The target is a VCBS repeat-containing protein from Alphaproteobacteria, possibly a single domain of it.

Target sequence: MAAAPAFSPADTAAIYKAAGLVMKGKAIVDCAVADPAWPRSRFDIEAIDLSGDGKPEAVLSEGNIACYGRDETAFTILARNPDGSWRKLAQNTGGIMPLKTRHNGWLDIEYGGPGLQKQPVMRFDGKVYR

Starting minibinder: MSEVLKKVASLSDEEAYRLYRNIKFYAFAHGYKSEEEIKEVEEIFKENFKELGVKPVPPEEFKGVLKIILKKMIEYVKSL

A model of the two together, with the target as the first chain:
């Protein structure tokens, strides 16, 4: 990875915790796969300003075909709280694409598994994406 | 410009963002451990181009294809 991390190490750890991921030392425990011959999960955190307030939300992606079947990945969307902790706004299998339309001030989000066809859209309801 | 590069250049920024997302899915799902695994991802990538009506990407053009896709993805994000 040539790109700089989207968030500080402290924020990254808080994001993982809020997403429900378990840390073992500096490593994240994989989703439920026990077979050592199976590929390990990959993780990525992207910063995207969904609310338009200039403070980016976090989009955590996890890739592991053993955990997520034909969708192959999972995502968690998180926002920073005023106290520096993070809260989960959405979690599902697949990936996301922010759209140009908004509800309650936040970008609508298309989400789903791999493919180039149109995918379902979730919308911010004032507290979470639905 | 080759036919592949012309087709990729003709994608909308939205289509390019979806193609970028699919590349990320394949990389995350399979992991890159060896040249054989990288070639497997390239075959899946070729299937995505087939869905767009584009012939398989010659290996010497992959870097140029990725540059165009990344540029369009970045423009899409800027337009949000």

Nothing here was measured: all structures and effects on binding are a model's predictions.

## Trial 1: Position 17

What does Y17→R do, replacing a tyrosine in the binder's second helix that rests on target M97 and P98? The result is inferior by the score, and the binder cannot be placed reliably. A charged side chain probably suits this nonpolar patch less than a ring does.

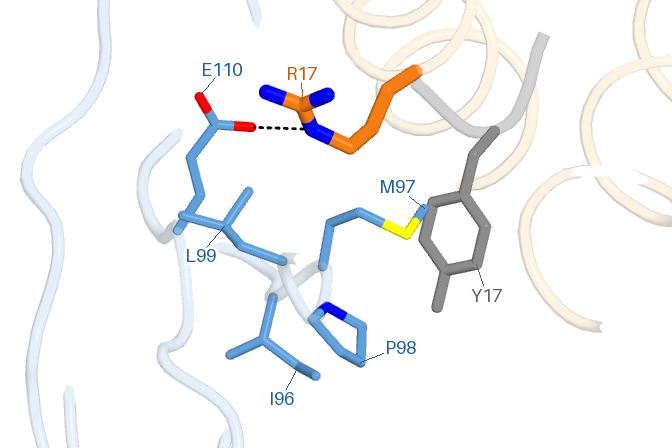
Y17→R near target M97 and P98, with the old side chain gray, the new one orange and target residues blue. In every panel, a dashed line is a polar contact in that particular model; the text follows the consensus of the predictions, so the two can differ.

## Trial 2: Positions 26 and 76

What about Y26→M + Y76→S? Binder Y26 grazes target E72, while Y76, in helix 4, contacts M97 and K100 and hydrogen-bonds to the P98 backbone. The pair is far inferior, with no dependable pose. Serine's short reach is a plausible cause, though either mutation could contribute.

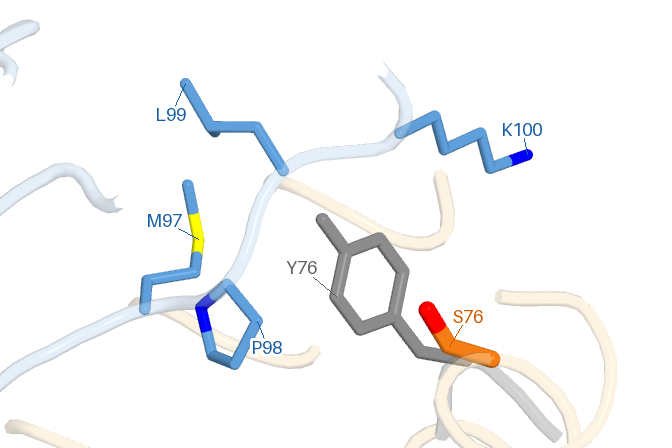
Y76→S beside target M97, P98 and K100.

## Trial 3: Two tryptophans

How does R21→W + Y76→W fare? Binder R21 skims target G95–M97 and the loop around G115, and Y76 bonds to P98. The score rates this inferior, and the docking is uncertain. Either bulky ring may crowd the interface, and W76 lacks tyrosine's hydroxyl.

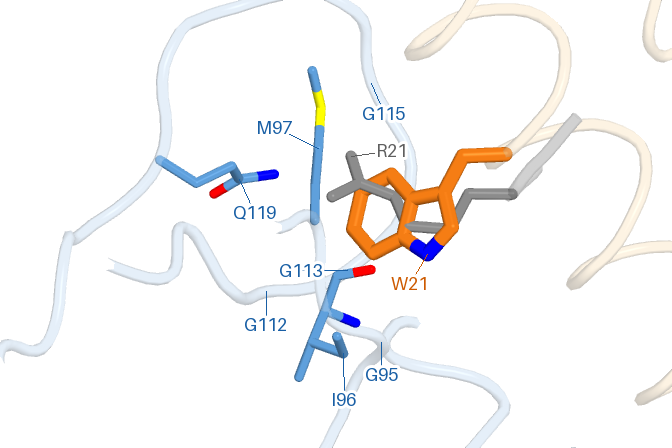
R21→W with target G95–M97, G113, G115 and Q119.

## Trial 4: Positions 21 and 22

What happens with R21→L + N22→T, which changes that lightly engaged arginine and an asparagine bonded to the target's G115 backbone? The design holds about level. L21 lies against M97 and T22 keeps the hydrogen bond, suggesting that another small polar residue can serve there.

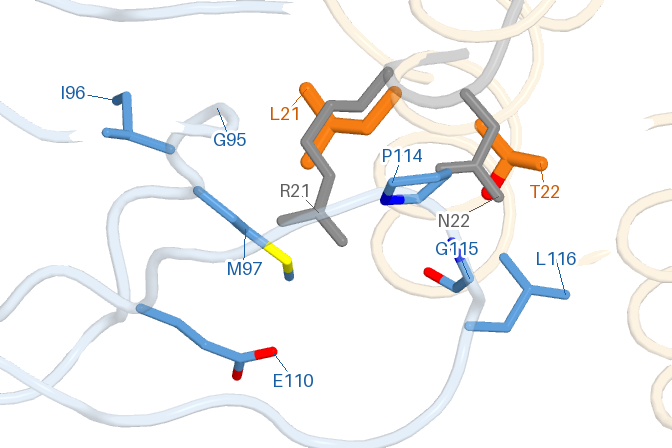
R21→L + N22→T near target M97 and G115.

## Trial 5: Position 28

Does F28→Y matter, where the binder's ring lies across target R42, D44, S61 and G63? The score hardly moves. Y28 hydrogen-bonds to D44 and still touches S61 but leaves R42 and G63, so gains and losses may cancel.

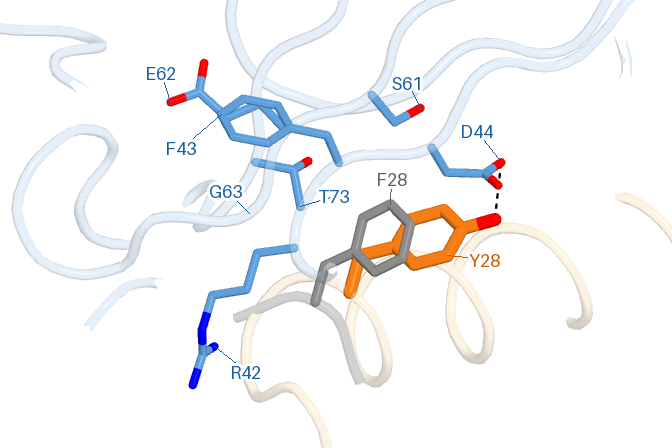
F28→Y among target R42, D44, S61 and G63.

## Trial 6: The last residue

What follows from L80→Q, at a terminal leucine nestled against target P98, L99, K100 and L107? It proves inferior, leaving the binding pose unresolved. A polar amide is probably a poor partner for this largely hydrophobic surface.

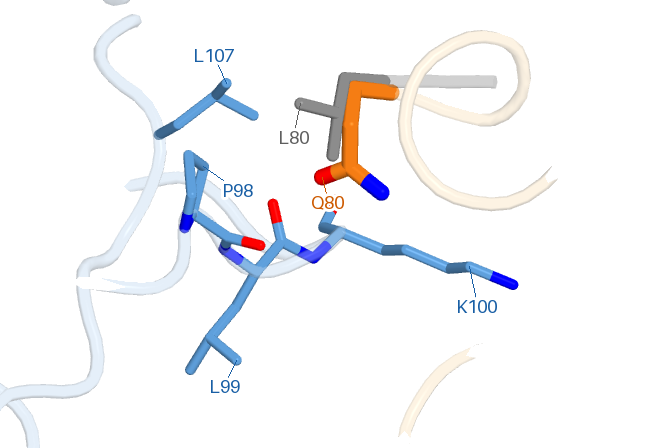
L80→Q by target P98, L99, K100 and L107.

## Trial 7: Position 18

How does R18→K compare, when the arginine contacts target M97 and L116 and forms a salt bridge with E110? Lysine is superior by the score and is carried forward. It preserves those interactions and adds a hydrogen bond to the Q117 backbone, perhaps because its compact tip fits the loop better. Binder R21 also bonds to Q119, while F25 loses G94, G113 and P114.

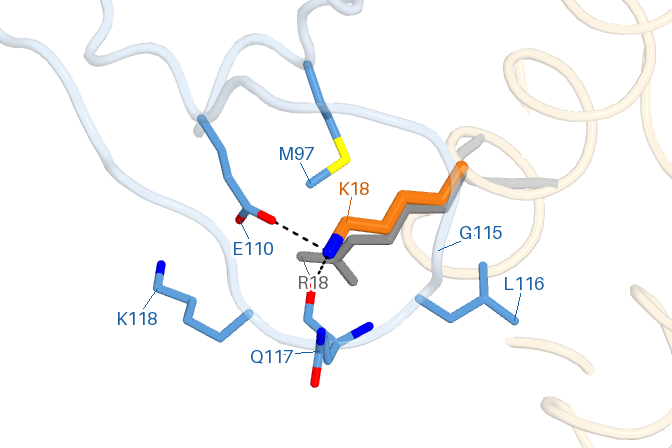
R18→K with target M97, E110, L116 and Q117.

## Trial 8: Positions 14 and 79

What comes of E14→H + S79→F? Binder E14 touches target M97 and sits near the like-charged E110, while S79 brushes K100. The combination is inferior by a wide margin, with no trustworthy pose. Removing an apparent repulsion is not enough here, and the two mutations' effects cannot be separated.

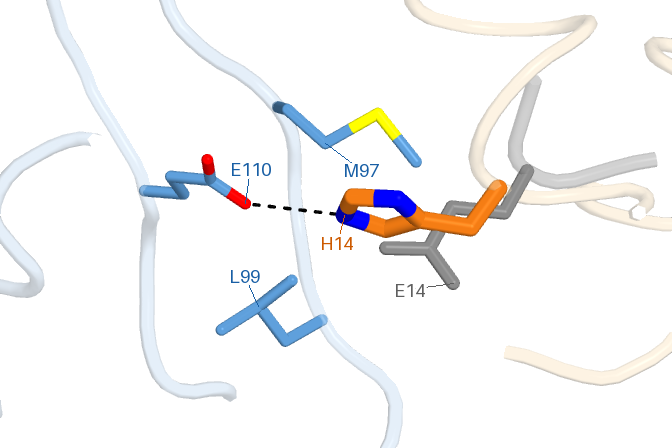
E14→H near target M97, L99 and E110.

## Trial 9: Position 25

What if F25→E puts an acid in place of the ring covering target S61, T73 and G95? The score is essentially unchanged. E25 retains only the T73 contact, which suggests the ring contributes little.

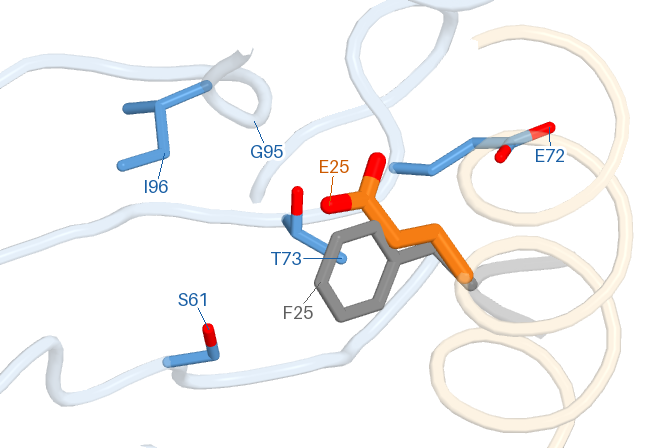
F25→E beside target S61, T73 and G95.

## Trial 10: Position 28 again

How about F28→L, where the ring now spans target R42–D44 and S61–G63? This comes out superior and joins K18 in the best design so far. L28 keeps R42, D44, S61 and G63, so a smaller branched side chain may sit more comfortably on these strands. Elsewhere, binder E51 bonds to the L116 backbone and R21 releases Q119.

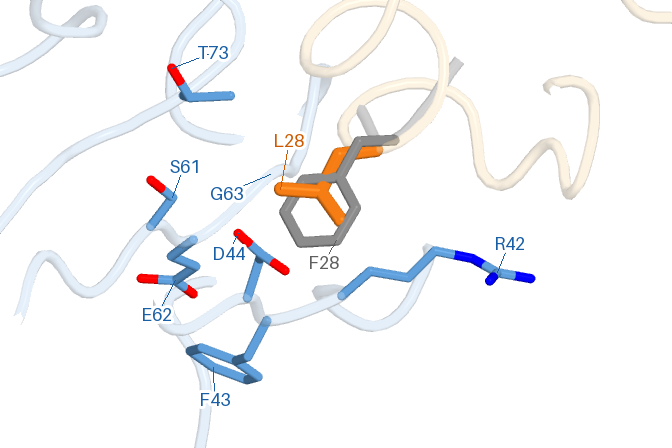
F28→L over target R42–D44 and S61–G63.

## Trial 11: Position 31

What does G31→A do to a binder loop whose glycine backbone hydrogen-bonds to target R42? By the score, alanine is inferior. It only grazes R42, and the E51 bond to L116 disappears too. Glycine may permit a backbone shape that alanine resists.

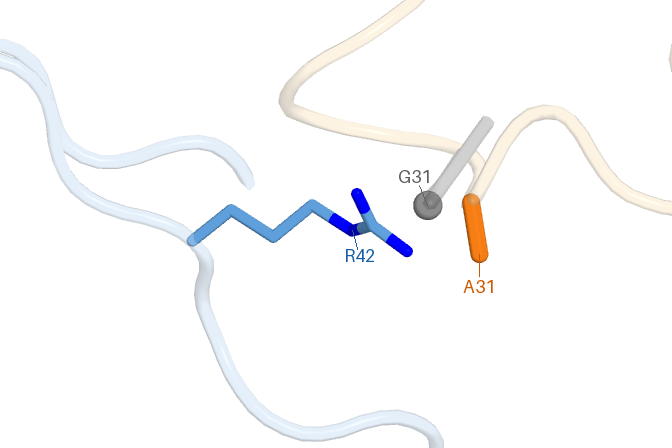
G31→A next to target R42.

## Trial 12: Two amides

Where does R21→Q + H30→N lead, with binder R21 resting on target G95 and H30 on I65? It gives an inferior design. Q21 only skims E46 and I96, and N30 has no lasting contact. Both may be too short for their old partners, though neither is tested alone.

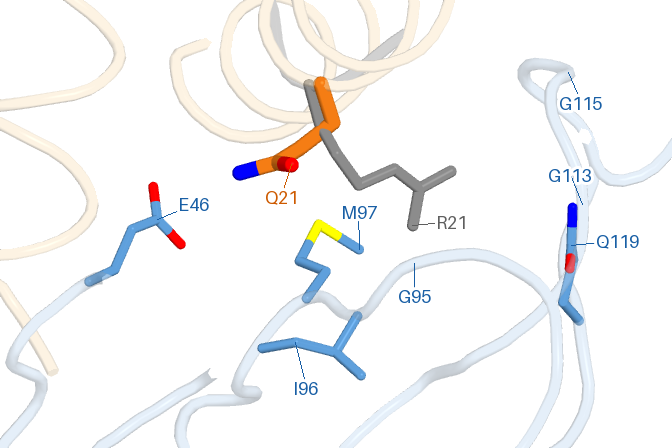
R21→Q near target E46, G95 and I96.

## Trial 13: Positions 22 and 80

What is the effect of N22→L + L80→S? Binder N22 touches target P114 and bonds to the G115 backbone, while L80 contacts P98, K100 and L107, along with L99. The score falls to a far inferior level, and no reliable pose emerges. Leucine's side chain cannot hydrogen-bond, and serine, like glutamine earlier, offers little hydrophobic surface, so both could matter.

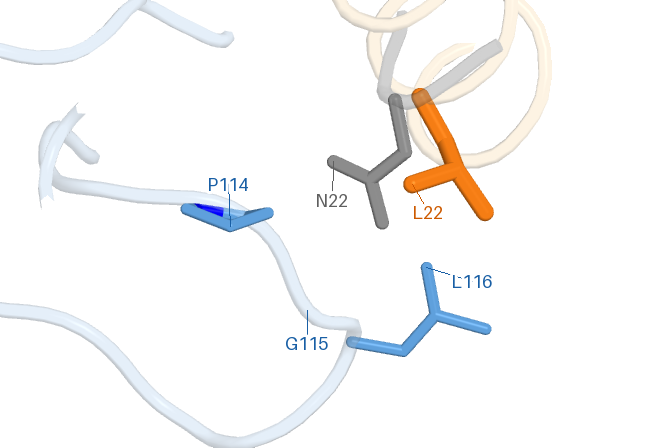
N22→L beside target P114, G115 and L116.

## Trial 14: Positions 25 and 35

How does F25→M + E35→L perform? Binder F25 covers target S61, T73 and G95, while loop residue E35 has no persistent partner. The pair is superior, and both mutations are kept. M25 touches only T73 and L35 stays unengaged, but binder R21 gains I96 packing and hydrogen bonds to the G95 backbone and Q119. Removing the ring might make room for R21, yet F25→E removed it without benefit, so the cause remains open.

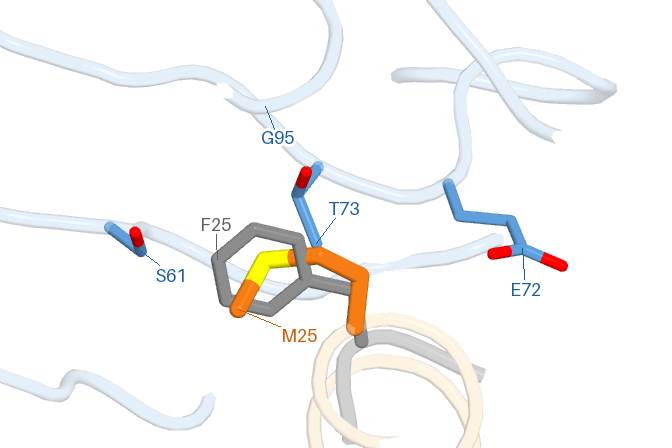
F25→M with target S61, E72, T73 and G95.

## Trial 15: Position 34

Does S34→G change anything, at a binder loop serine that just reaches target M1? The score is about even, so serine stays. G34 loses that marginal contact while binder K18 gains a bond to Q119, and neither seems to count for much.

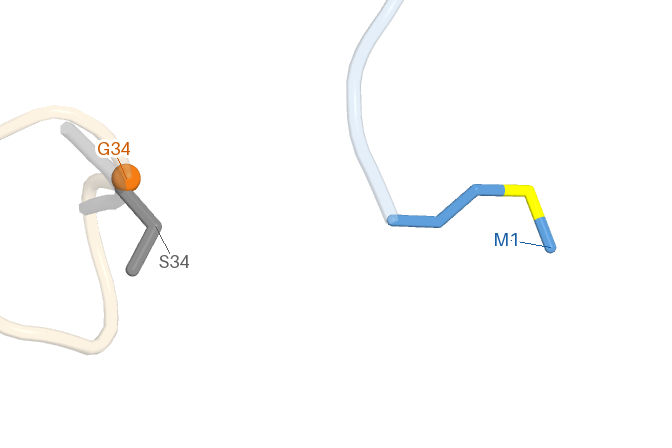
S34→G near target M1.

## Trial 16: Positions 18 and 41

What about K18→R + V41→I? Binder K18 contacts target M97 and L116, pairs with E110 and bonds to the Q117 backbone; V41, in helix 3, has no regular partner. This variant is inferior. R18 loses the Q117 bond, and R21 loses its bonds to the G95 and G113 backbones. That agrees with trial 7, although I41, still unengaged, could play a part.

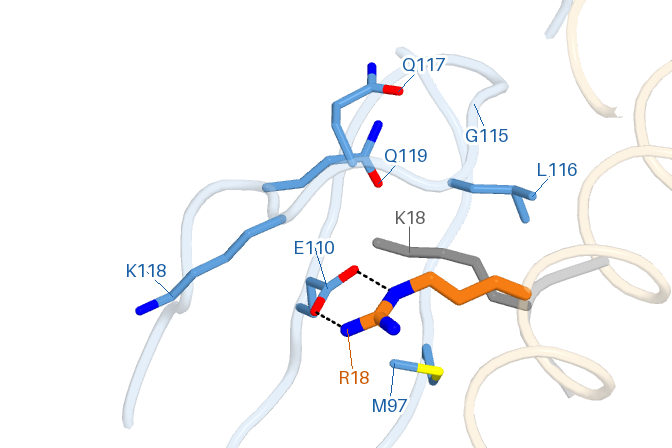
K18→R with target M97, E110, L116 and Q117.

## What the target wants

The best design overall carries R18→K + F25→M + F28→L + E35→L. It is far superior to the start by the score, with a confidently predicted interface.

Final sequence: MSEVLKKVASLSDEEAYKLYRNIKMYALAHGYKSLEEIKEVEEIFKENFKELGVKPVPPEEFKGVLKIILKKMIEYVKSL

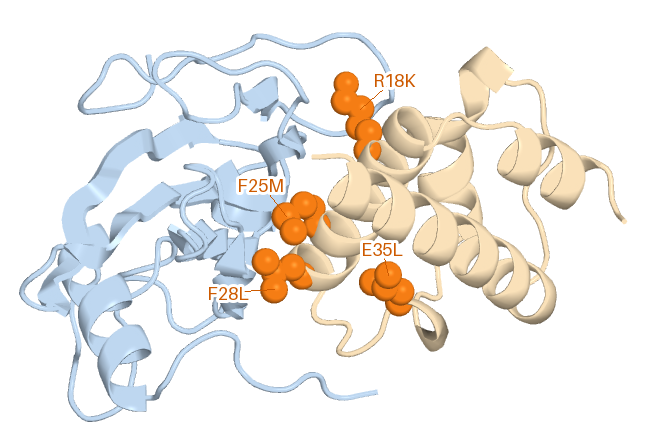
The final complex, with the target pale blue, the binder pale orange and side chains that differ from the start as orange spheres.

The predictions favor hydrophobic cover around target M97, P98 and L107, supplied by binder Y17 and L80. They also support keeping Y76, with its bond to the P98 backbone, although it was only changed alongside other residues.

Near the target's G113–Q119 loop, they favor hydrogen-bond donors: lysine at binder position 18, which also pairs with E110, and a small polar residue at 22. R21 bonds extensively in the final model, though leucine was tolerated earlier alongside T22.

Across the target's strands, leucine is preferred to an aromatic ring at binder position 28, and 25 needs no ring, with methionine favored in company with L35. Binder K24, never mutated, forms salt bridges with D44 and E46, and glycine suits the loop at 31.

The models argue against arginine at 17, polar residues at 80 and alanine at 31. Less specifically, they warn against paired tryptophans at 21 and 76, paired amides at 21 and 30, and H14 together with F79.